Client: My target is a co-chaperone DjlA N-terminal domain-containing protein from Eubacteriales, possibly just one domain of it, and my binder is a 74-residue minibinder. What is the site like?

Target: MFLNQLEDVNKELFLKVCIHAAWSNGVFVNEEKEMIFAYCREMSIPEDVPEYDGTINDVLSELAEKATTKEKNIIVLEILGLVKADGVYEDKEKEFMDALVTGMKVKEGVLSKLNSLLDIYATVCKELFFTLSE

Starting binder: MMSSLVAKSLRIAKRVVEESDSDDVDDVQMRAMEKIIEETSDEDPDAVFLAMFMALRFVKSLVERRRRRRRRRR

Co-folded model of the target and the binder:
């Protein structure tokens, strides 16, 4: 996947964004921890849950300064996929993603394009799976 | 926010890995995919496939970690 293309400092910042996206109700369950570990393995970094004691705005500001355009777009893609996997991409999720792209200073139109591409990707994968079962 | 569908898919995937002794990532991933589709059949298919891909990345990570541990002990 694309996560291994992140510079090491941005890998940790990405994990903090994931934690914020997942921990909105103050609950951090075993499945969320295991997902963080899987991300760590994809990024070839030690399996660890980074400390979360700051604000999302501080994390996004640091990404805006340190991440390349490509790295920012990779992070948007991964978080958008996580959010959309709920089956409901509505006002709260859109507001979170809008705040994410604004805070990282992602170019206008990128979020909309990636959202469209993820919908296409999910459809293609579904069609392949069912076609193979014919 | 991590959805209940993603969390459910990860739980199913973990169970499949634990029930399988296989070190073949592709085999365990196929089994996990089939089980997730079966146990989420009344959910939106597009959301299920997005959640499933998160779960398959998780399966790969677990099976590869188990394979490394077995090689180190043998």
């Amino acid at each position: 996947m694309f996560l291994n293309q992140l510079e090491d400092v941005n890998k940790e910042l990405f994990l903090k964004v994931c934690i914020h996206a997942a921990w909105s109700n103050g609950v951090f369950v075993n499945e969320e921890k295991e997902m963080i570990f899987a991300y760590c393995r994809e990024m070839s970094i030690p399996e660890d849950v980074p400390e979360y004691d700051g604000t999302i705005n501080d994390v996004l500001s640091e990404l805006a300064e340190k991440a390349t355009t490509k790295e920012k777009n990779i992070i948007v893609l991964e978080i958008l996929g996580l959010v959309k996997a709920d089956g409901v991409y509505e006002d709260k999720e859109k507001e979170f993603m809008d705040a994410l792209v604004t805070g990282m200073k992602v170019k206008e139109g990128v979020l909309s394009k990636l959202n469209s591409l993820l919908d296409i990707y999910a459809t293609v994968c579904k069609e392949l799976f069912f076609t193979l079962s014919e | 926010m991590m959805s209940s569908l993603v969390a459910k898919s990860l739980r199913i995937a973990k169970r499949v890995v634990e029930e399988s002794d296989s070190d073949d990532v592709d085999d365990v991933q196929m089994r996990a995919m089939e089980k997730i589709i079966e146990e989420t059949s009344d959910e939106d298919p597009d959301a299920v496939f997005l959640a499933m891909f998160m779960a398959l990345r998780f399966v790969k990570s677990l099976v590869e970690r188990r394979r490394r541990r077995r090689r180190r002990r043998r």

Consultant: It is mostly helical, with hydrophobic residues such as M35, L82 and F129 and charged ones such as E31, R41 and E78. All structures here are modelled, and every effect on binding comes from a calculation rather than a measurement. Mutations are always in the binder, and the parent is the best design so far.

Client: What do M33K in helix 2, with A47V and R65Q in helix 3, do? Write them your way.

Consultant: M33->K, A47->V and R65->Q replace residues with unknown contacts, since the starting binder cannot be placed reliably. Predicted binding is about the same. The variant's position is equally uncertain, so the starting design remains the parent.

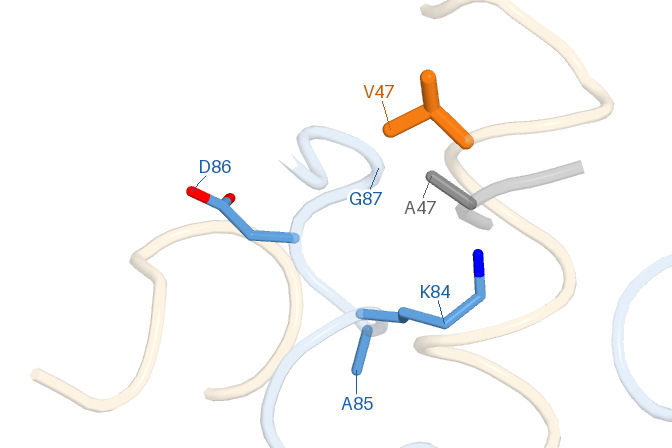
A47->V near target K84, A85 and D86, with the old side chain gray, the new one orange and target residues blue. Each close-up shows one of several predicted models, with close polar atoms joined by dashes; only those that persist from model to model count as bonds in the text.

Client: What about M30->W in helix 2, with L50->F and F58->Y in helix 3?

Consultant: Again, the old residues have no assignable contacts. This variant is predicted to bind more tightly and becomes the parent. W30 lies against target F129 and L132, F50 against K84, A85, L118 and A122, and Y58 against E34. Larger aromatic surfaces may help anchor the binder, though no single mutation can be credited.

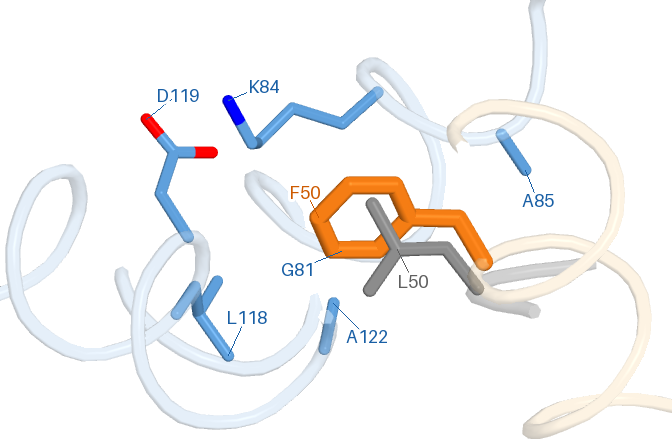
L50->F among target K84, A85, L118 and A122.

Client: And S3->H, R11->S and Y58->H?

Consultant: S3, in the opening loop, touches target D86. R11 in helix 1 forms a salt bridge with target E31, and Y58 meets target E34. The predicted effect is negative, and the binder's placement becomes uncertain. Serine cannot keep that salt bridge, which may contribute.

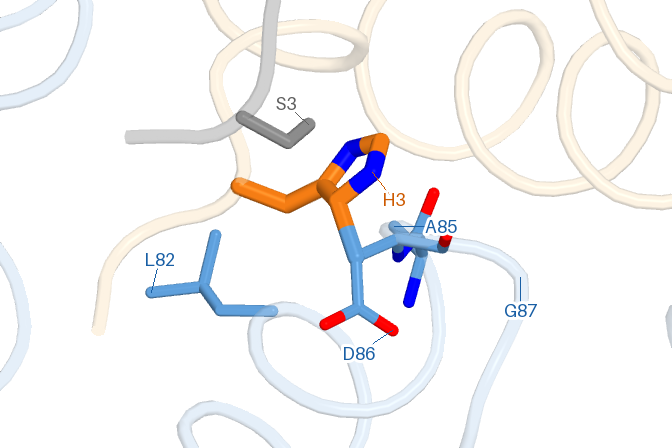
S3->H near target A85, D86 and G87.

Client: How do K14->E, F49->W and L62->H fare?

Consultant: K14 in helix 1 grazes target E34. In helix 3, F49 rests on target C125, K126 and F129, while L62 has no lasting partner. Predicted binding is weaker, with no dependable binding arrangement. Glutamate may repel target E34, and tryptophan may be too bulky for the phenylalanine's place.

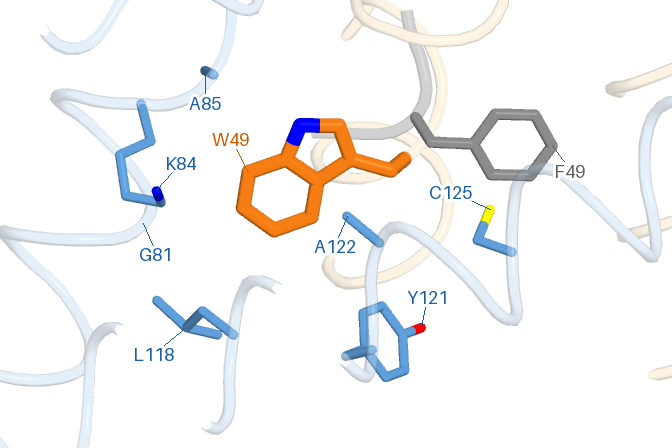
F49->W with target Y121, A122 and C125.

Client: What happens with M2->I, F50->M, F53->L and R57->E?

Consultant: M2, in the opening loop, touches target W23, E31 and E32, and its backbone hydrogen-bonds to A22. F50 sits in the target's K84 to A122 patch described earlier. Further along helix 3, F53 contacts target Y121, A122 and C125, and R57 touches Y39 and forms salt bridges with E42 and E78. The variant is predicted to bind far more weakly and cannot be positioned reliably. Putting a negative charge between target glutamates is a plausible cause.

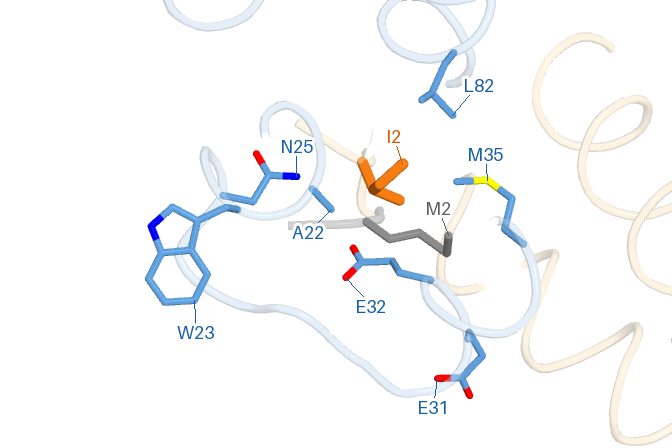
M2->I near target A22, W23, E31 and E32.

Client: Suppose M2->I, F50->M and F53->L come with M54->L instead?

Consultant: M54 in helix 3 touches target M35 and L82, and the others start as before. Predicted binding is far stronger, making this the parent. L54 adds target A85, while I2 touches E32, M50 touches K84, A85 and A122, and L53 touches Y121 and A122. Binder K14 gains a salt bridge with target E34, and binder F49 reaches F130. Smaller hydrophobic side chains may let helix 3 seat better. The contrast with the previous variant points to keeping R57, gaining L54, or both.

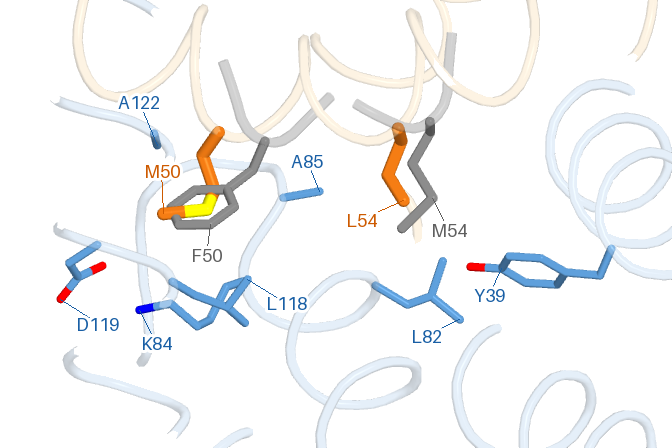
F50->M and M54->L among target L82, K84, A85 and A122.

Client: What about I2->M, W30->M, M50->L and Y58->F?

Consultant: These restore starting residues. On the target, I2 touches E32, W30 covers F129 and L132, M50 meets K84, A85 and A122, and Y58 hydrogen-bonds to E34. The variant is predicted to bind more weakly. M2 adds target W23 and F58 adds M35, but M30 keeps only F129, L50 keeps only A122, and F58 lacks the hydroxyl for the hydrogen bond. Those losses probably outweigh the gains.

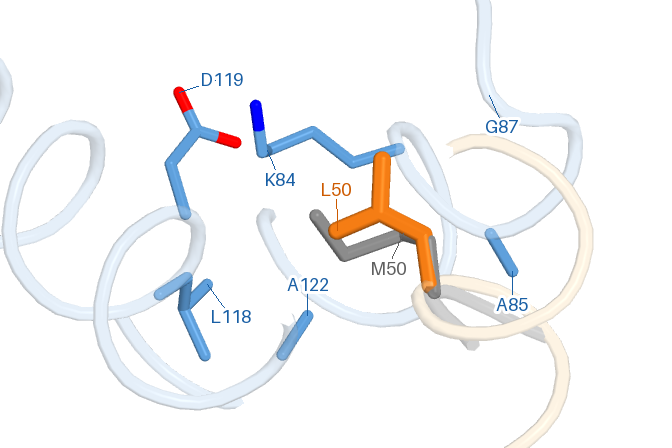
M50->L near target K84, A85 and A122.

Client: And L5->H, F49->M, L54->T and Y58->K?

Consultant: L5 in helix 1 only brushes target D86. F49 contacts target C125, K126, F129 and F130, L54 contacts M35, L82 and A85, and Y58 bonds to E34. The predicted effect is strongly negative, and no trustworthy placement remains. Losing aromatic rings while making position 54 small and polar likely weakens helix 3's hydrophobic face.

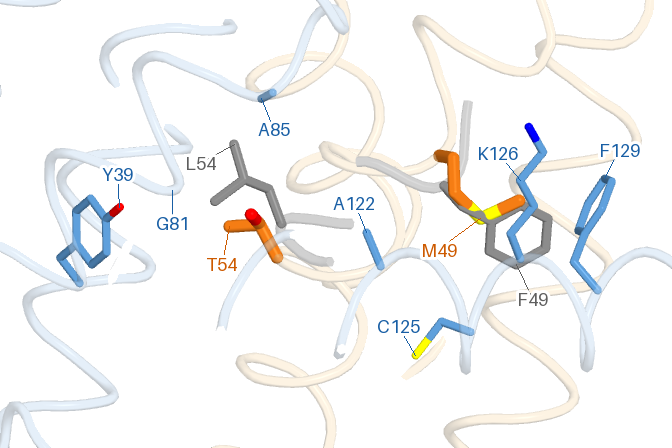
F49->M and L54->T with target A85, C125, K126 and F129.

Client: What do A7->Q, P45->I and R67->A change?

Consultant: A7 in helix 1 touches target E31. In helix 3, P45 skims target K126 and R67 makes no persistent contact. Predicted binding is essentially unchanged, so the parent stays. Q7 still meets target E31, I45 lies against K126 and F130, and A67 has no partner. Extra contact evidently need not bring a gain.

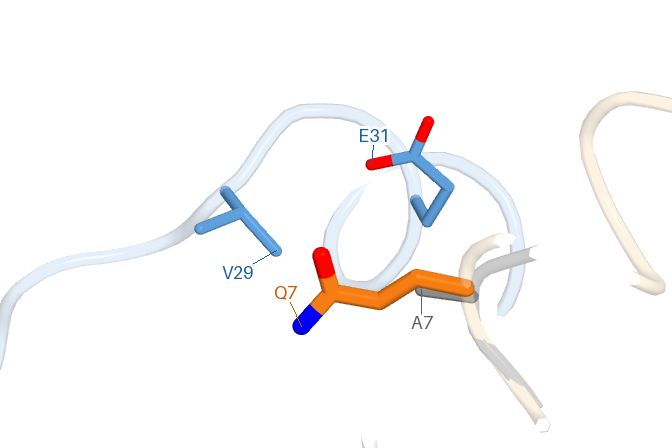
A7->Q beside target V29 and E31.

Client: How about M50->D, L54->Q, K60->F and S61->I?

Consultant: All are in helix 3. M50 and L54 flank target A85, K60 lightly touches target M1, and S61 contacts target A38 and R41, hydrogen-bonding to the latter. This variant is predicted to bind much more weakly, and its position is unresolved. Burying aspartate and glutamine against a largely nonpolar surface is probably costly, and isoleucine lacks serine's hydroxyl.

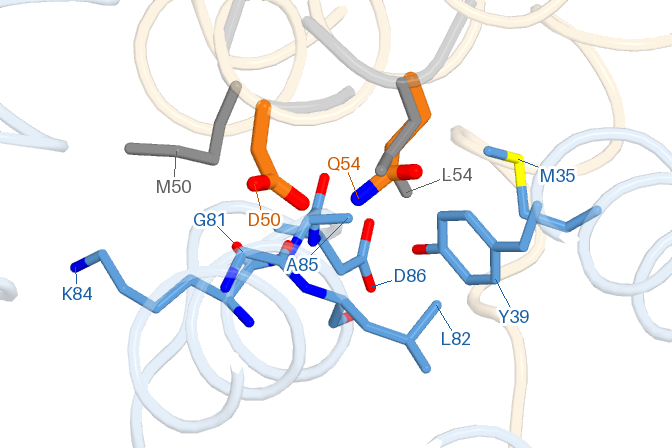
M50->D and L54->Q, laid onto the parent's pose, near target M35, L82 and A85.

Client: And A7->I, I37->A and F49->Q?

Consultant: A7 meets target E31. I37 in helix 2 and F49 both contact target F129 and F130. Predicted binding is far weaker. I7 keeps target E31, but A37 retains only F129, and Q49 touches A122, C125 and K126 while losing both phenylalanines. Stripping hydrophobic cover from that aromatic patch is the likely reason.

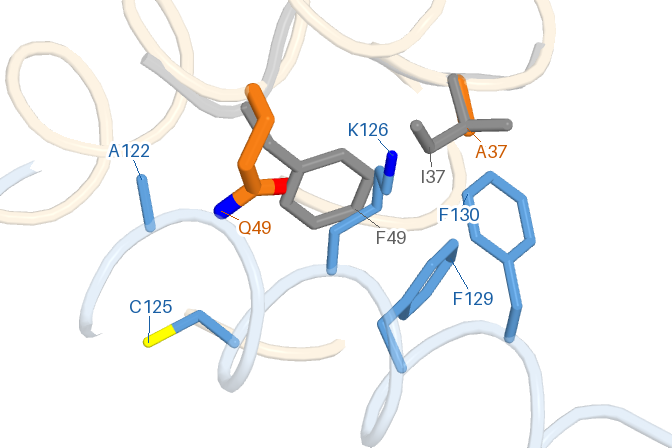
F49->Q and I37->A with target C125, K126, F129 and F130.

Client: What comes of I37->L, K60->Y and R65->N?

Consultant: I37 touches target F129 and F130, and K60 grazes target M1. R65 in helix 3 lies against the like-charged target R41 but forms a salt bridge with E47. The predicted effect is negative. Y60 settles against target M1, L37 loses F130, and N65 keeps R41 without the salt bridge. Either loss could matter.

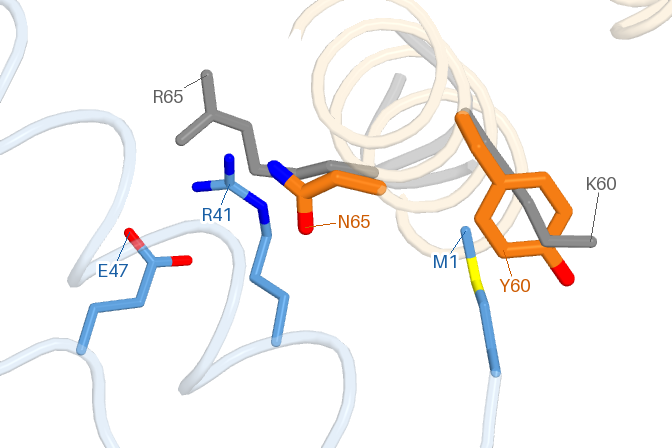
R65->N and K60->Y near target M1, R41 and E47.

Client: What about V6->L, M33->Q and R68->A?

Consultant: V6 in helix 1 touches target A85, M33 touches F129, and R68 in helix 3 just reaches R41. The variant is predicted to bind more tightly and is carried forward as the parent. L6 and Q33 keep the same partners, and A68 has none. Binder M50 gains target L118 and binder L53 gains C125, although F49 loses F130. Leucine may fill space better, and removing arginine may ease repulsion, but the contacts don't settle the cause.

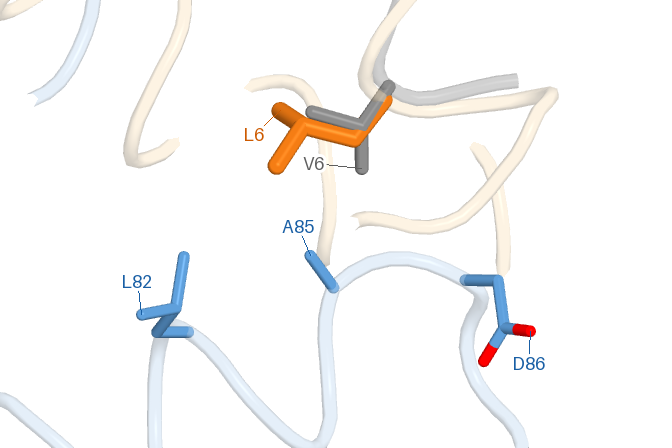
V6->L beside target L82, A85 and D86.

Client: And A7->Q, A51->S and R74->Q?

Consultant: A7 touches target E31, A51 in helix 3 brushes A85, and R74 at the tail has no stable contact. The predicted effect is neutral, and the parent is kept. Q7 retains target E31, S51 makes a backbone hydrogen bond with A85, and Q74 stays unengaged. Position 7 again seems to tolerate glutamine.

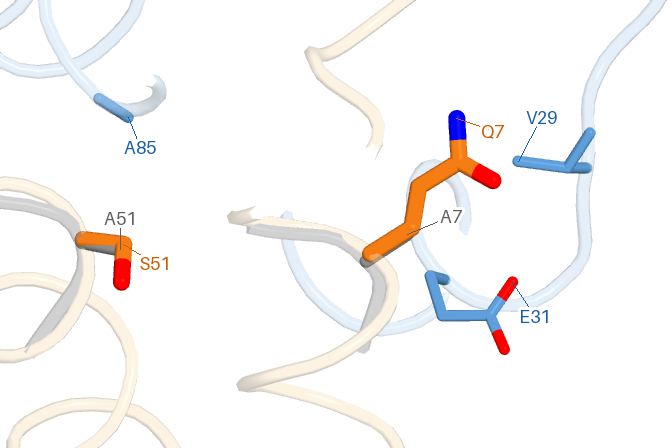
A7->Q and A51->S with target V29, E31 and A85.

Client: How do W30->M, L53->F, L54->Q and R65->E fare?

Consultant: On the target, W30 covers F129 and L132, L53 meets Y121, A122 and C125, L54 meets M35 and L82, and R65 pairs with E47. Predicted binding is much weaker. F53 keeps the same partners, but M30 disengages, Q54 trades its hydrophobic contacts for a hydrogen bond to target Y39, and E65 puts a negative charge near E47. The new bond apparently cannot offset the rest.

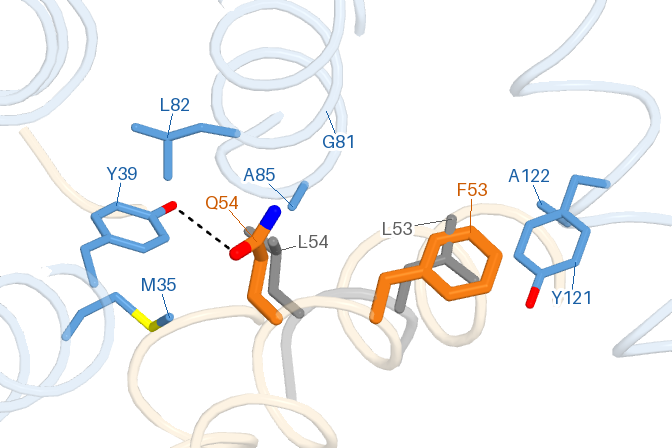
L54->Q and L53->F among target M35, Y39, L82 and Y121.

Client: What happens with M1->W, W30->F and L54->I?

Consultant: Binder M1 makes a backbone hydrogen bond with target A22, W30 rests on F129 and L132, and L54 on M35 and L82. The variant is predicted to bind far more weakly. W1 keeps its bond and adds target N25, but F30 loses steady contact and I54 loses L82. Size and shape seem to matter here as well as hydrophobicity.

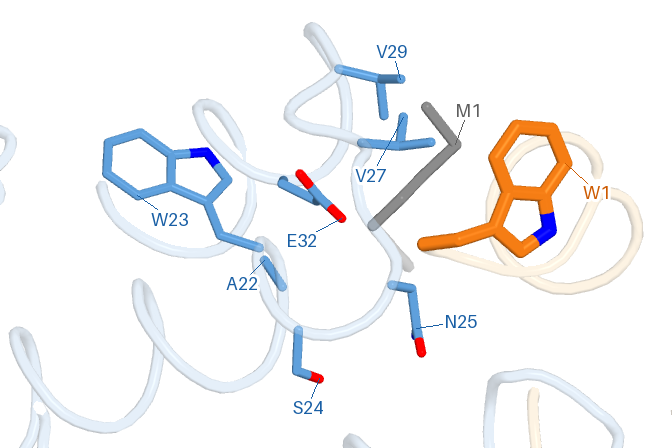
M1->W near target A22, W23 and N25.

Client: Which design is best overall?

Consultant: The current parent, with M2->I, V6->L, M30->W, M33->Q, L50->M, F53->L, M54->L, F58->Y and R68->A. Its modelled interface is confident, and it is predicted to bind far more tightly than the start.

Final binder: MISSLLAKSLRIAKRVVEESDSDDVDDVQWRAQEKIIEETSDEDPDAVFMAMLLALRYVKSLVERRRARRRRRR

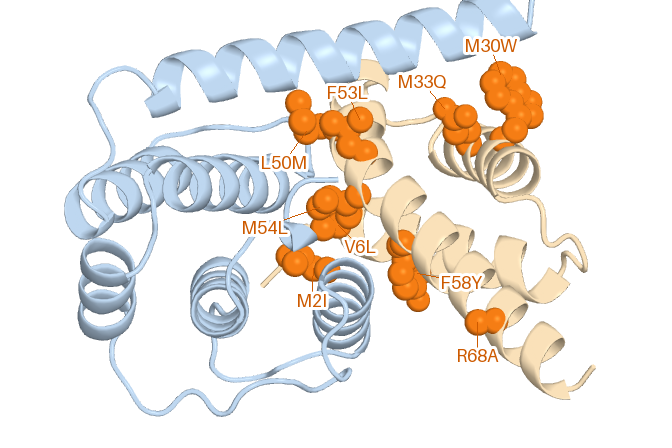
The final complex, with the target pale blue, the binder pale orange and side chains that differ from the start as orange spheres.

Client: So what does this target want from a binder?

Consultant: Mutations come in groups, so individual preferences are inferred. The predictions favor a hydrophobic face on helix 3: F49 against target C125 and F129, flexible M50 against L118 and A122, L53 against Y121, and L54 against M35 and L82. From helix 2, they favor large aromatic W30 and branched I37 on the patch around target F129.

Around this core, they favor matching charges, with binder R11, K14, R57 and R65 facing target E31, E34, E42/E78 and E47, respectively. The hydroxyls of binder Y58 and S61 suit target E34 and R41.

They disfavor polar side chains at binder positions 49, 50 and 54, smaller ones at 30 and 37, and acidic ones facing the target's glutamates. Even similar replacements, such as leucine at 37 or isoleucine at 54, appear only in variants predicted to bind more weakly.